Scientist: The target is the DUF6922 domain-containing protein from Mucilaginibacter, and what stands out on it is a phenylalanine exposed among its helices, with other oily residues nearby. The target sequence: MDKPILSKQAFWDVDMDSIDYEKNALFVMESVINSGSLEDFRSIKRFYGDKKIAKTIINTKELGPKEVNFCCHVFKLKLQDFIYPIKKHSPALSADYYGA
The binder is a nanobody, a single antibody domain that makes contact mainly through three loops, CDR1 to CDR3. The starting design: QVQLQESGGGLVQPGGSLRLSCAASGSISMIFAMGWYRQDPGKGRELVALIIFNGRTEYAGSVKGRFTISRDNAKNTVYLEMSSLKPEDTAVYYCNAERLSFDSEGENFWGQGTQVTVSS

In silico complex, binder last:
Amino acid sequence: MDKPILSKQAFWDVDMDSIDYEKNALFVMESVINSGSLEDFRSIKRFYGDKKIAKTIINTKELGPKEVNFCCHVFKLKLQDFIYPIKKHSPALSADYYGA
Amino acid sequence: QVQLQESGGGLVQPGGSLRLSCAASGSISMIFAMGWYRQDPGKGRELVALIIFNGRTEYAGSVKGRFTISRDNAKNTVYLEMSSLKPEDTAVYYCNAERLSFDSEGENFWGQGTQVTVSS
Repeated sequence: MDKPILSKQAFWDVDMDSIDYEKNALFVMESVINSGSLEDFRSIKRFYGDKKIAKTIINTKELGPKEVNFCCHVFKLKLQDFIYPIKKHSPALSADYYGA
Repeated sequence: QVQLQESGGGLVQPGGSLRLSCAASGSISMIFAMGWYRQDPGKGRELVALIIFNGRTEYAGSVKGRFTISRDNAKNTVYLEMSSLKPEDTAVYYCNAERLSFDSEGENFWGQGTQVTVSS
């Protein structure tokens, strides 16, 4: 049975053996993008395939501007493809996305 | 195309310190990870340290607590601060950058290598 091979560091509070990786695909992708290792990224690309990641990650509410920009480059997405507003830091810091 | 320029290697006594630098240029906007590998003569390259776009760092067990990798995003440069150096740290150190792209294997770019020699 194929599962992605993922580090516990990205999933510190989760029973990795009990995850339904199809039903929880978005959660897994978000966790890896926000805090995963290099091998975690390789693992989700192998397991889901880049097309499925692209179609799924656009539904995120949990990525910030840096993470969304990365997804746009790697998964051939545009900012407009993201369905929900991109998370910003606290209101005092929210202008950073348009900075260099 | 990504070009990597290393600097900072040299000869140092045991217990000493060195700082390696690696500046990236070219098509750098999609670099996923940068880091350092080292190679003994006749052996393959082994990971020393890397830093990922999300800020996470990874280290070989043999260098944890002695080496620190960091990144200056404005300069597109990674640094390896090496302290408490031992003779077994003697190797050629190579900067690596991995670029990820859609529907393909990651693409790796390498510097020319810089020699670190730890000798009494």
Numbering both chains straight through, that phenylalanine is F70. What meets it?

Colleague: In the starting model, binder F32 (CDR1) and F53 (CDR2) both lie against F70 and its neighbour F41. CDR3 runs alongside, towards target K45, D50 and V74. All of this, structures and outcomes alike, comes from computed models judged at the interface, not from measurements. I'll call the best design so far the parent; each replacement is made on it alone.

Scientist: Begin with S104M, in CDR3. Might this design be expected to bind the target more poorly?

Colleague: No; predicted binding is about the same, so the parent stays. S104 sits only loosely near target K45 and D50, and M104 does likewise, though the modelled pose shifts a little. With so little contact before or after, the side chain here probably matters little.

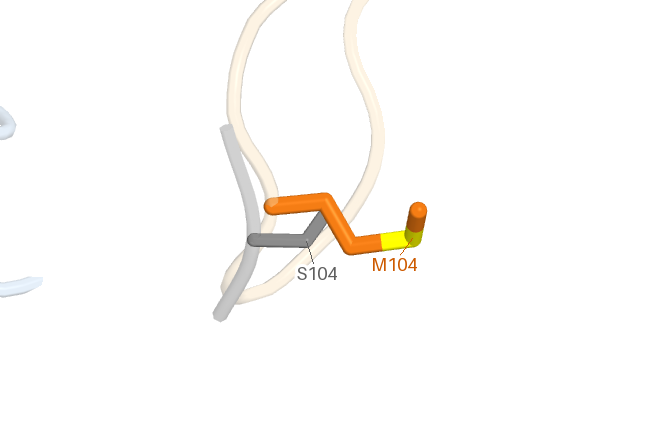
Close-up of S104M, with the old side chain in gray and the new one in orange; target residues would be blue, but none is close enough to be drawn. The close-ups each come from a single predicted structure, whose polar contacts are dashed; the discussion ignores those that don't recur across predictions.

Scientist: Next to it but one is F102. Is binding preserved in the F102M design?

Colleague: No, it's predicted to be reduced, and the parent is kept. F102 lies against target D50, K51, F75 and K76, while its backbone pairs with that of V74. M102 keeps the backbone pairing but loses K76. Elsewhere, binder F53 loses F41 while L100 gains it. Methionine is oily but has no ring, which may be why it falls short.

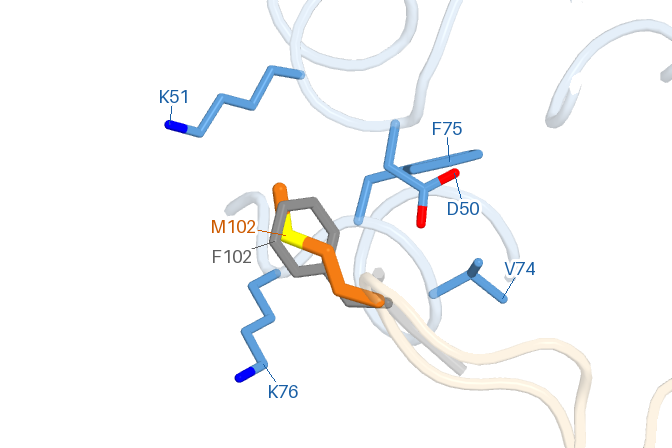
Close-up of F102M beside target residues D50, K51, V74, F75 and K76.

Scientist: In CDR1, does the M30G design lose affinity for the target?

Colleague: No, affinity is predicted to be roughly preserved, and the parent is unchanged. M30 rests against target H73; G30, with no side chain to offer, is only loosely near F70 and H73. That methionine contact seems to contribute little.

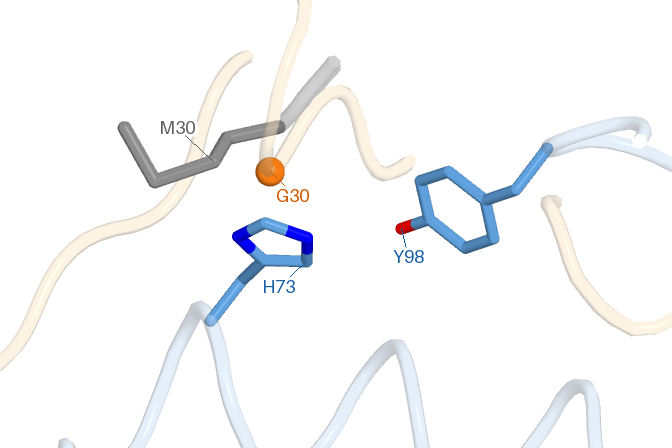
Close-up of M30G beside target residues H73 and Y98.

Scientist: Back to 102, with a polar side chain: F102Q. Might it be expected to bind more poorly?

Colleague: Yes, far more poorly, so the parent stands. The model finds no reliable placement for Q102, so its contacts can't be compared with those of F102. A likely reason is that a polar amide is a poor substitute for an oily ring beside F75.

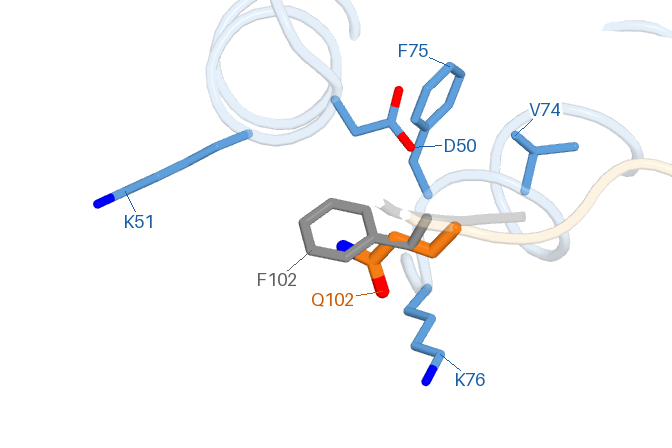
Close-up of F102Q beside target residues D50, K51, V74, F75 and K76.

Scientist: What about CDR2, where F53 meets F70? Is binding preserved in the F53L design?

Colleague: No, it's predicted to be reduced, and the parent remains. F53 covers target F41, K66, E67 and F70. The L53 model isn't settled enough to read new contacts from. Leucine is still oily, but smaller and without a ring, so it probably covers those two phenylalanines less well.

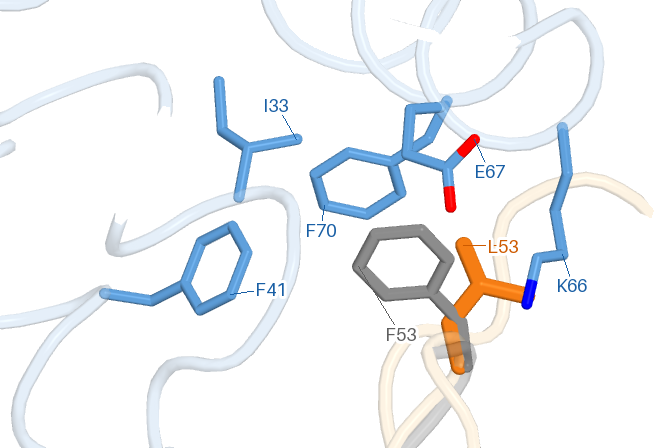
Close-up of F53L, laid onto the parent's pose, beside target residues I33, F41, K66, E67 and F70.

Scientist: Also in CDR2, does the E58L design lose affinity?

Colleague: Yes, a large loss is predicted, and the parent is kept. E58 touches target S37, and its side chain hydrogen-bonds to the backbone of L38. The L58 variant has no dependable pose, but leucine cannot make that hydrogen bond, which probably accounts for some of the loss.

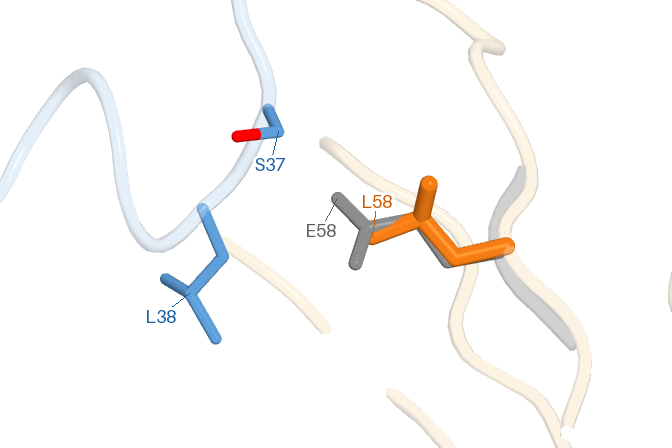
Close-up of E58L, laid onto the parent's pose, beside target residues S37 and L38.

Scientist: Now D103E in CDR3, one acid for another. Might it be expected to bind more poorly?

Colleague: No; it should bind better, and it becomes the new parent. The backbone at 103 hydrogen-bonds to target D50 both before and after. What E103 adds is side-chain contact with D50 and K51. The extra length is the likely benefit, since the charge is the same.

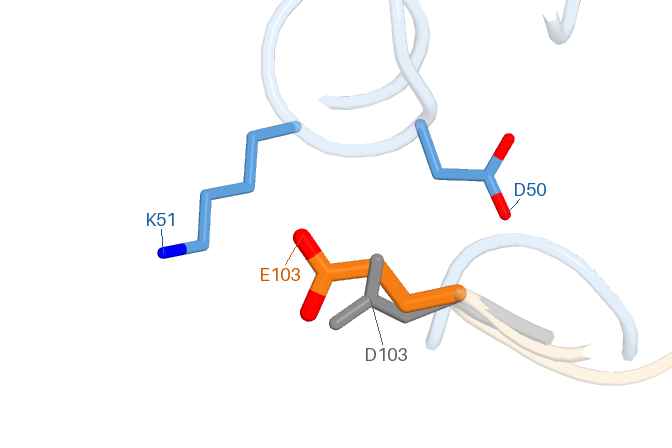
Close-up of D103E beside target residues D50 and K51.

Scientist: On that E103 parent, is binding preserved in the S101V design?

Colleague: Yes, essentially preserved by prediction, so the E103 parent stays. S101 is only loosely near target K45, D50 and V74. V101 gains a backbone hydrogen bond to K45, but F102 loses its backbone pairing with V74. One gain and one loss may roughly cancel.

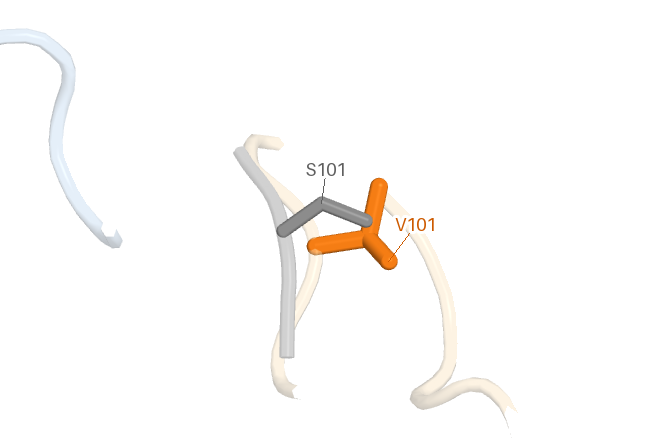
Close-up of S101V; no target residue is close enough to be drawn.

Scientist: And F102Y, which keeps the ring and adds a hydroxyl? Does it lose affinity?

Colleague: No, affinity is predicted to hold, with no change of parent. Y102 still lies against target D50, F75 and K76 and keeps the backbone pairing with V74; only K51 drops out. Keeping an aromatic ring is probably what matters.

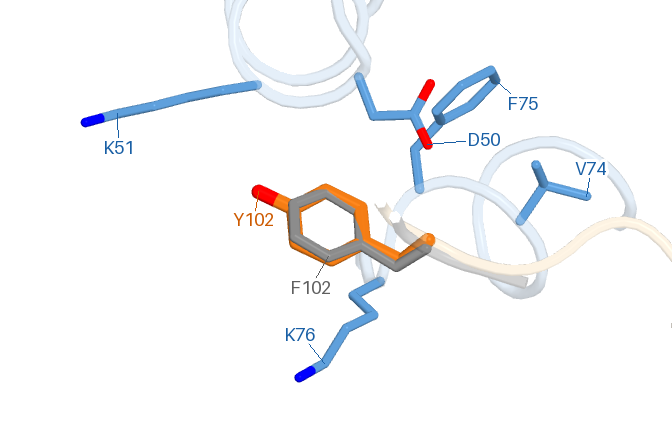
Close-up of F102Y beside target residues D50, K51, V74, F75 and K76.

Scientist: At the start of that CDR3 stretch, E98 forms a salt bridge with target R42. Might the E98F design be expected to bind more poorly?

Colleague: No; it should bind much better, and it becomes the new parent. F98 gives up the salt bridge and lies against target L38 and R42 instead. The pose shifts too: S29 now meets H73, M30 meets V74 and F32 reaches S37, while I52 loses S37 and L38, and N54 loses a hydrogen bond to the backbone of I33. An oily ring beside L38 plausibly helps, but the shift makes it hard to say how much of the gain is local.

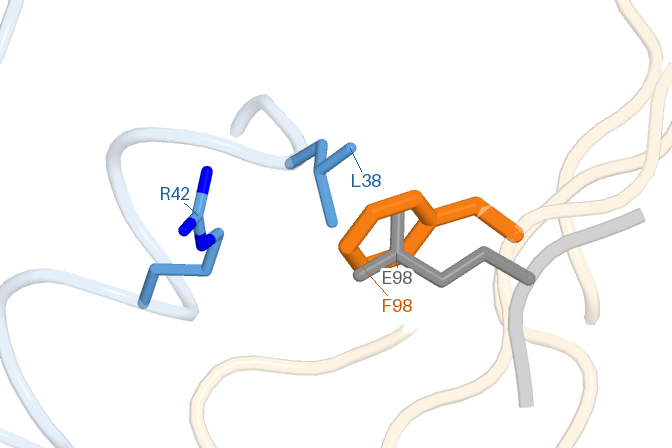
Close-up of E98F beside target residues L38 and R42.

Scientist: With F98 in place, is binding preserved in the L100R design?

Colleague: No, it's predicted to be sharply reduced, and the F98 parent stays. L100 sits among target L38, F41, K45 and F70. With R100 the nanobody docks differently, and the arginine forms a salt bridge with D13, hydrogen-bonds to S31 and the backbone of A10, and touches F27. A positive charge probably suits the oily spot that L100 filled very poorly.

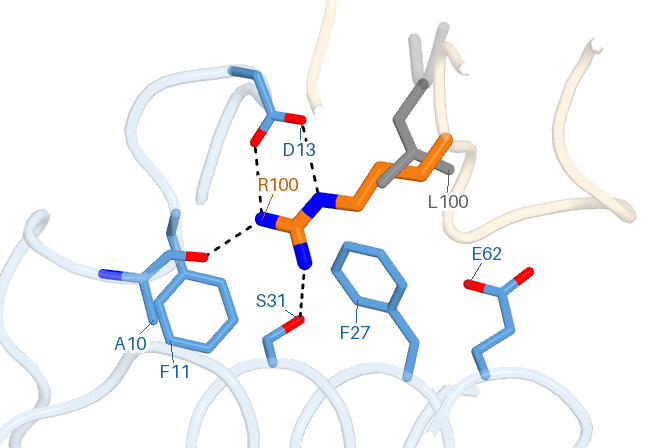
Close-up of L100R, with the parent laid onto the new pose, beside target residues A10, F11, D13, F27, S31 and E62.

Scientist: The parent has changed since F102Q was first tried. Does that replacement lose affinity here?

Colleague: Yes, affinity is again predicted to fall, plainly, and the parent is kept. This time Q102 can be placed: it touches only target K76, losing D50, F75 and the backbone pairing with V74. Nearby, L100 loses K45 and E103 loses its side-chain contact with D50. The polar side chain again looks like a poor replacement for the ring.

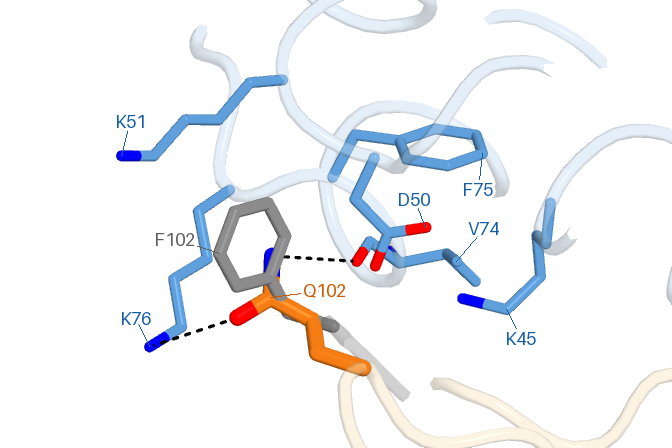
Close-up of F102Q on the newer parent, beside target residues K45, D50, K51, V74, F75 and K76.

Scientist: In CDR1, I31 is next to F32. Might the I31R design be expected to bind more poorly?

Colleague: Yes, far more poorly, so the parent stands. I31 makes only slight contact with target F70, and R31 has no trustworthy pose, so the contacts don't explain the size of the drop. Placing a charge so close to an oily phenylalanine may be part of it.

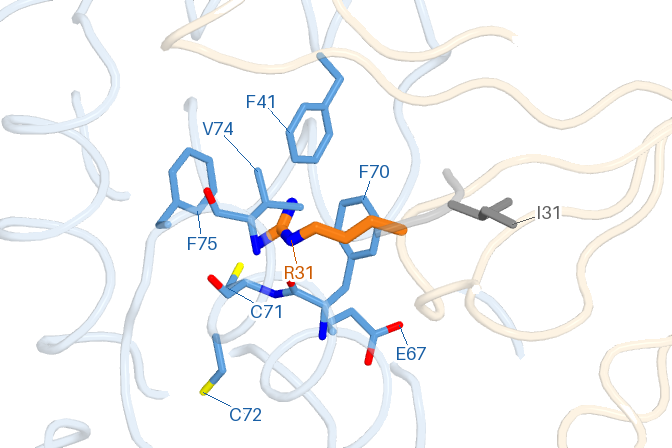
Close-up of I31R, laid onto the parent's pose, beside target residues F41, E67, F70, C71, C72, V74 and F75.

Scientist: Is binding preserved in the R56L design, in CDR2?

Colleague: No, it's predicted to be much reduced, and the parent stays. The R56 side chain hydrogen-bonds to the backbone of target N34, S35 and G36, and also touches S35 and A92. L56 keeps only the S35 contact. Elsewhere, M30 loses V74 and L100 loses L38. Leucine can't form those hydrogen bonds, which is the likeliest reason.

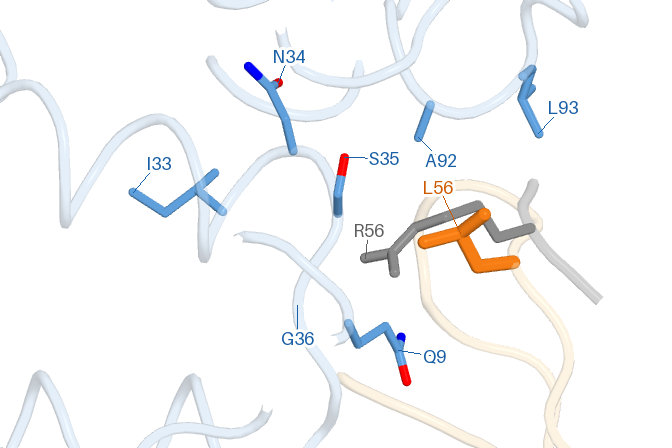
Close-up of R56L beside target residues Q9, I33, N34, S35, G36, A92 and L93.

Scientist: Valine was tried at 101. What about lysine? Does the S101K design lose affinity?

Colleague: Yes, a large loss is predicted, and the parent is kept. The backbone hydrogen bond from 101 to target K45 survives, and F102 gains side-chain contact with V74, but S29 loses H73 and L100 loses L38. A second positive charge near K45 is probably unwelcome; valine, on the earlier parent, brought none.

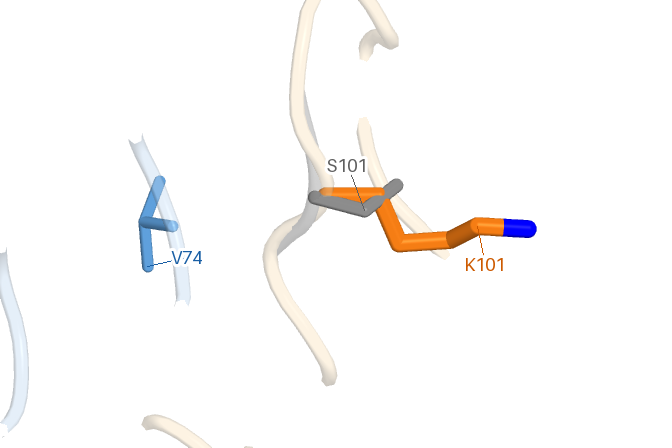
Close-up of S101K beside target residue V74.

Scientist: If length is what helps at 103, the charge might be dispensable. Might the E103Q design be expected to bind more poorly?

Colleague: No; binding should be similar, so the parent is unchanged. Q103 keeps both the backbone hydrogen bond to target D50 and the side-chain contact with it. Glutamine is about as long as glutamate but uncharged, which fits the idea that reach matters more than charge.

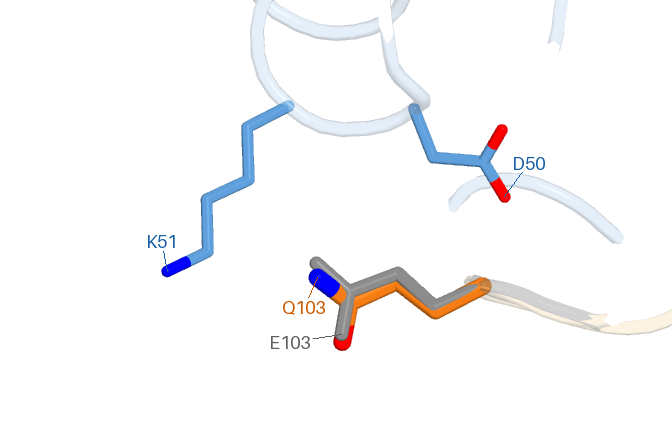
Close-up of E103Q beside target residues D50 and K51.

Scientist: Now a larger ring over F70. Is binding preserved in the F32W design?

Colleague: Preserved and improved, by prediction, and W32 joins the parent. W32 touches the same target residues as F32 did: S37, L38, F41 and F70. L100 gives up L38 and F70. The contact list alone doesn't explain the gain; tryptophan's larger aromatic surface may cover the patch better.

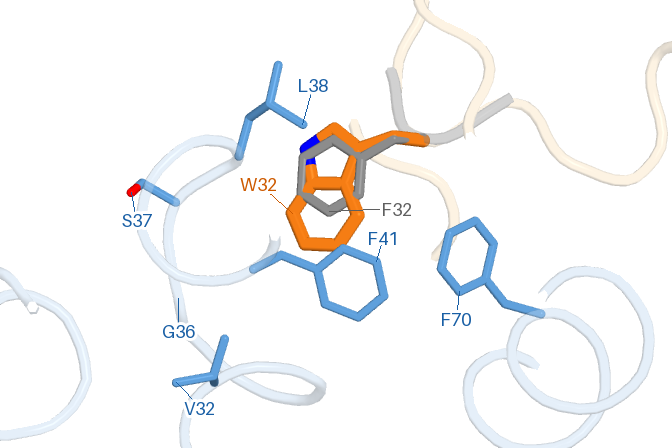
Close-up of F32W beside target residues V32, G36, S37, L38, F41 and F70.

Scientist: Beside that tryptophan, does the I31S design lose affinity?

Colleague: Yes, a large loss is predicted, and the W32 parent stays. S31 has no lasting contact with the target, where I31 had a slight one with F70. L100 gains F70 and V74, but S29 loses H73, M30 loses V74 and E103 loses its side-chain contact with D50. Serine is smaller and polar, so losing an oily side chain may be what hurts, though such a slight contact hardly accounts for so large a drop.

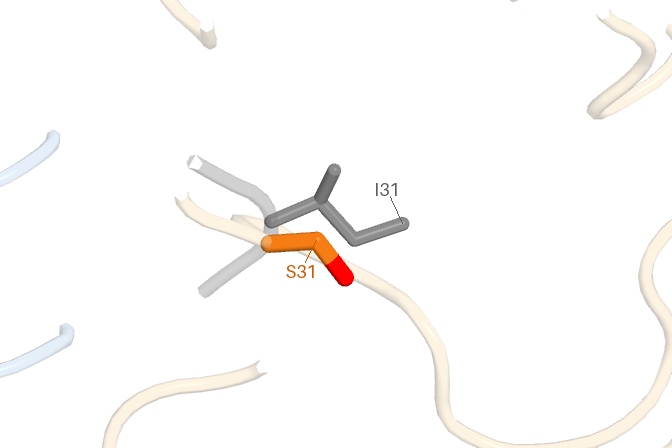
Close-up of I31S; no target residue is close enough to be drawn.

Scientist: And N54Y, in CDR2? Might it be expected to bind more poorly?

Colleague: Yes, far more poorly, and the parent is kept. The N54 side chain hydrogen-bonds to target E67 and to the backbone of N34. Y54 can't be placed with any confidence, so its contacts are unknown. Tyrosine is much bulkier, and probably doesn't fit where the small asparagine does.

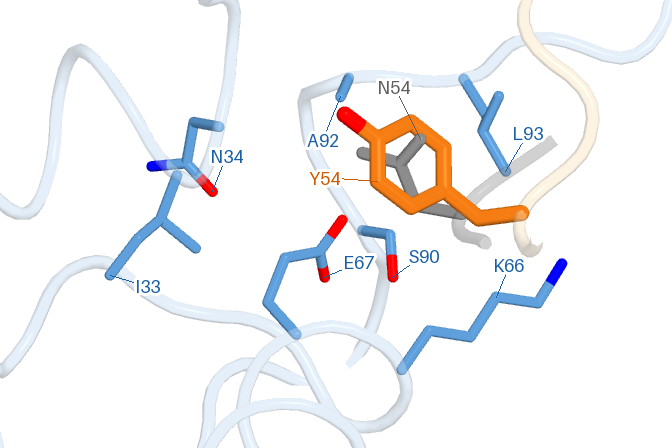
Close-up of N54Y beside target residues I33, N34, K66, E67, S90, A92 and L93.

Scientist: So which design comes out best overall?

Colleague: The W32 parent, which is the starting design with F32W+E98F+D103E. It's predicted to bind far better than the start, and its modelled interface is confident. Whether it really binds is unknown. The final sequence: QVQLQESGGGLVQPGGSLRLSCAASGSISMIWAMGWYRQDPGKGRELVALIIFNGRTEYAGSVKGRFTISRDNAKNTVYLEMSSLKPEDTAVYYCNAFRLSFESEGENFWGQGTQVTVSS

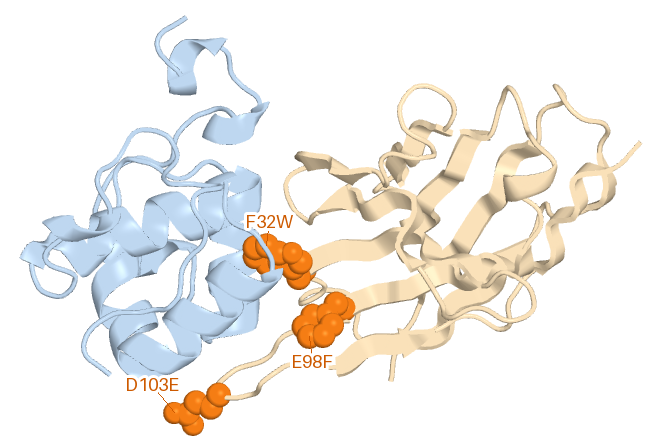
The whole final complex, with the target in pale blue, the binder in pale orange, and the side chains that differ from the start as orange spheres.

Scientist: What does this target want from a binder, then?

Colleague: The predictions favor an oily, largely aromatic centre held in place by polar contacts at the edges. Over target L38, F41 and F70, they favor tryptophan at 32, phenylalanine at 53 and leucine at 100. Phenylalanine at 98 is preferred to glutamate, though the pose moved with that change. At 102, beside F75 and K76, an aromatic ring is the safe choice: tyrosine matches phenylalanine, methionine is worse, and glutamine fails on two parents.

Scientist: And the polar contacts?

Colleague: Keep N54 for E67 and the backbone of N34, and R56 for the backbone of N34, S35 and G36. E58 mattered on the starting parent but wasn't retested later. At 103, a side chain as long as glutamate or glutamine is favored near D50.

Scientist: What should be avoided?

Colleague: Arginine at 100, lysine at 101 near target K45, and either arginine or serine at 31, where isoleucine seems to matter more than its slight contact suggests. Leucine does badly at 53, 56 and 58. Positions 30 and 104 look more forgiving, though each was tested with one replacement, on the starting parent only.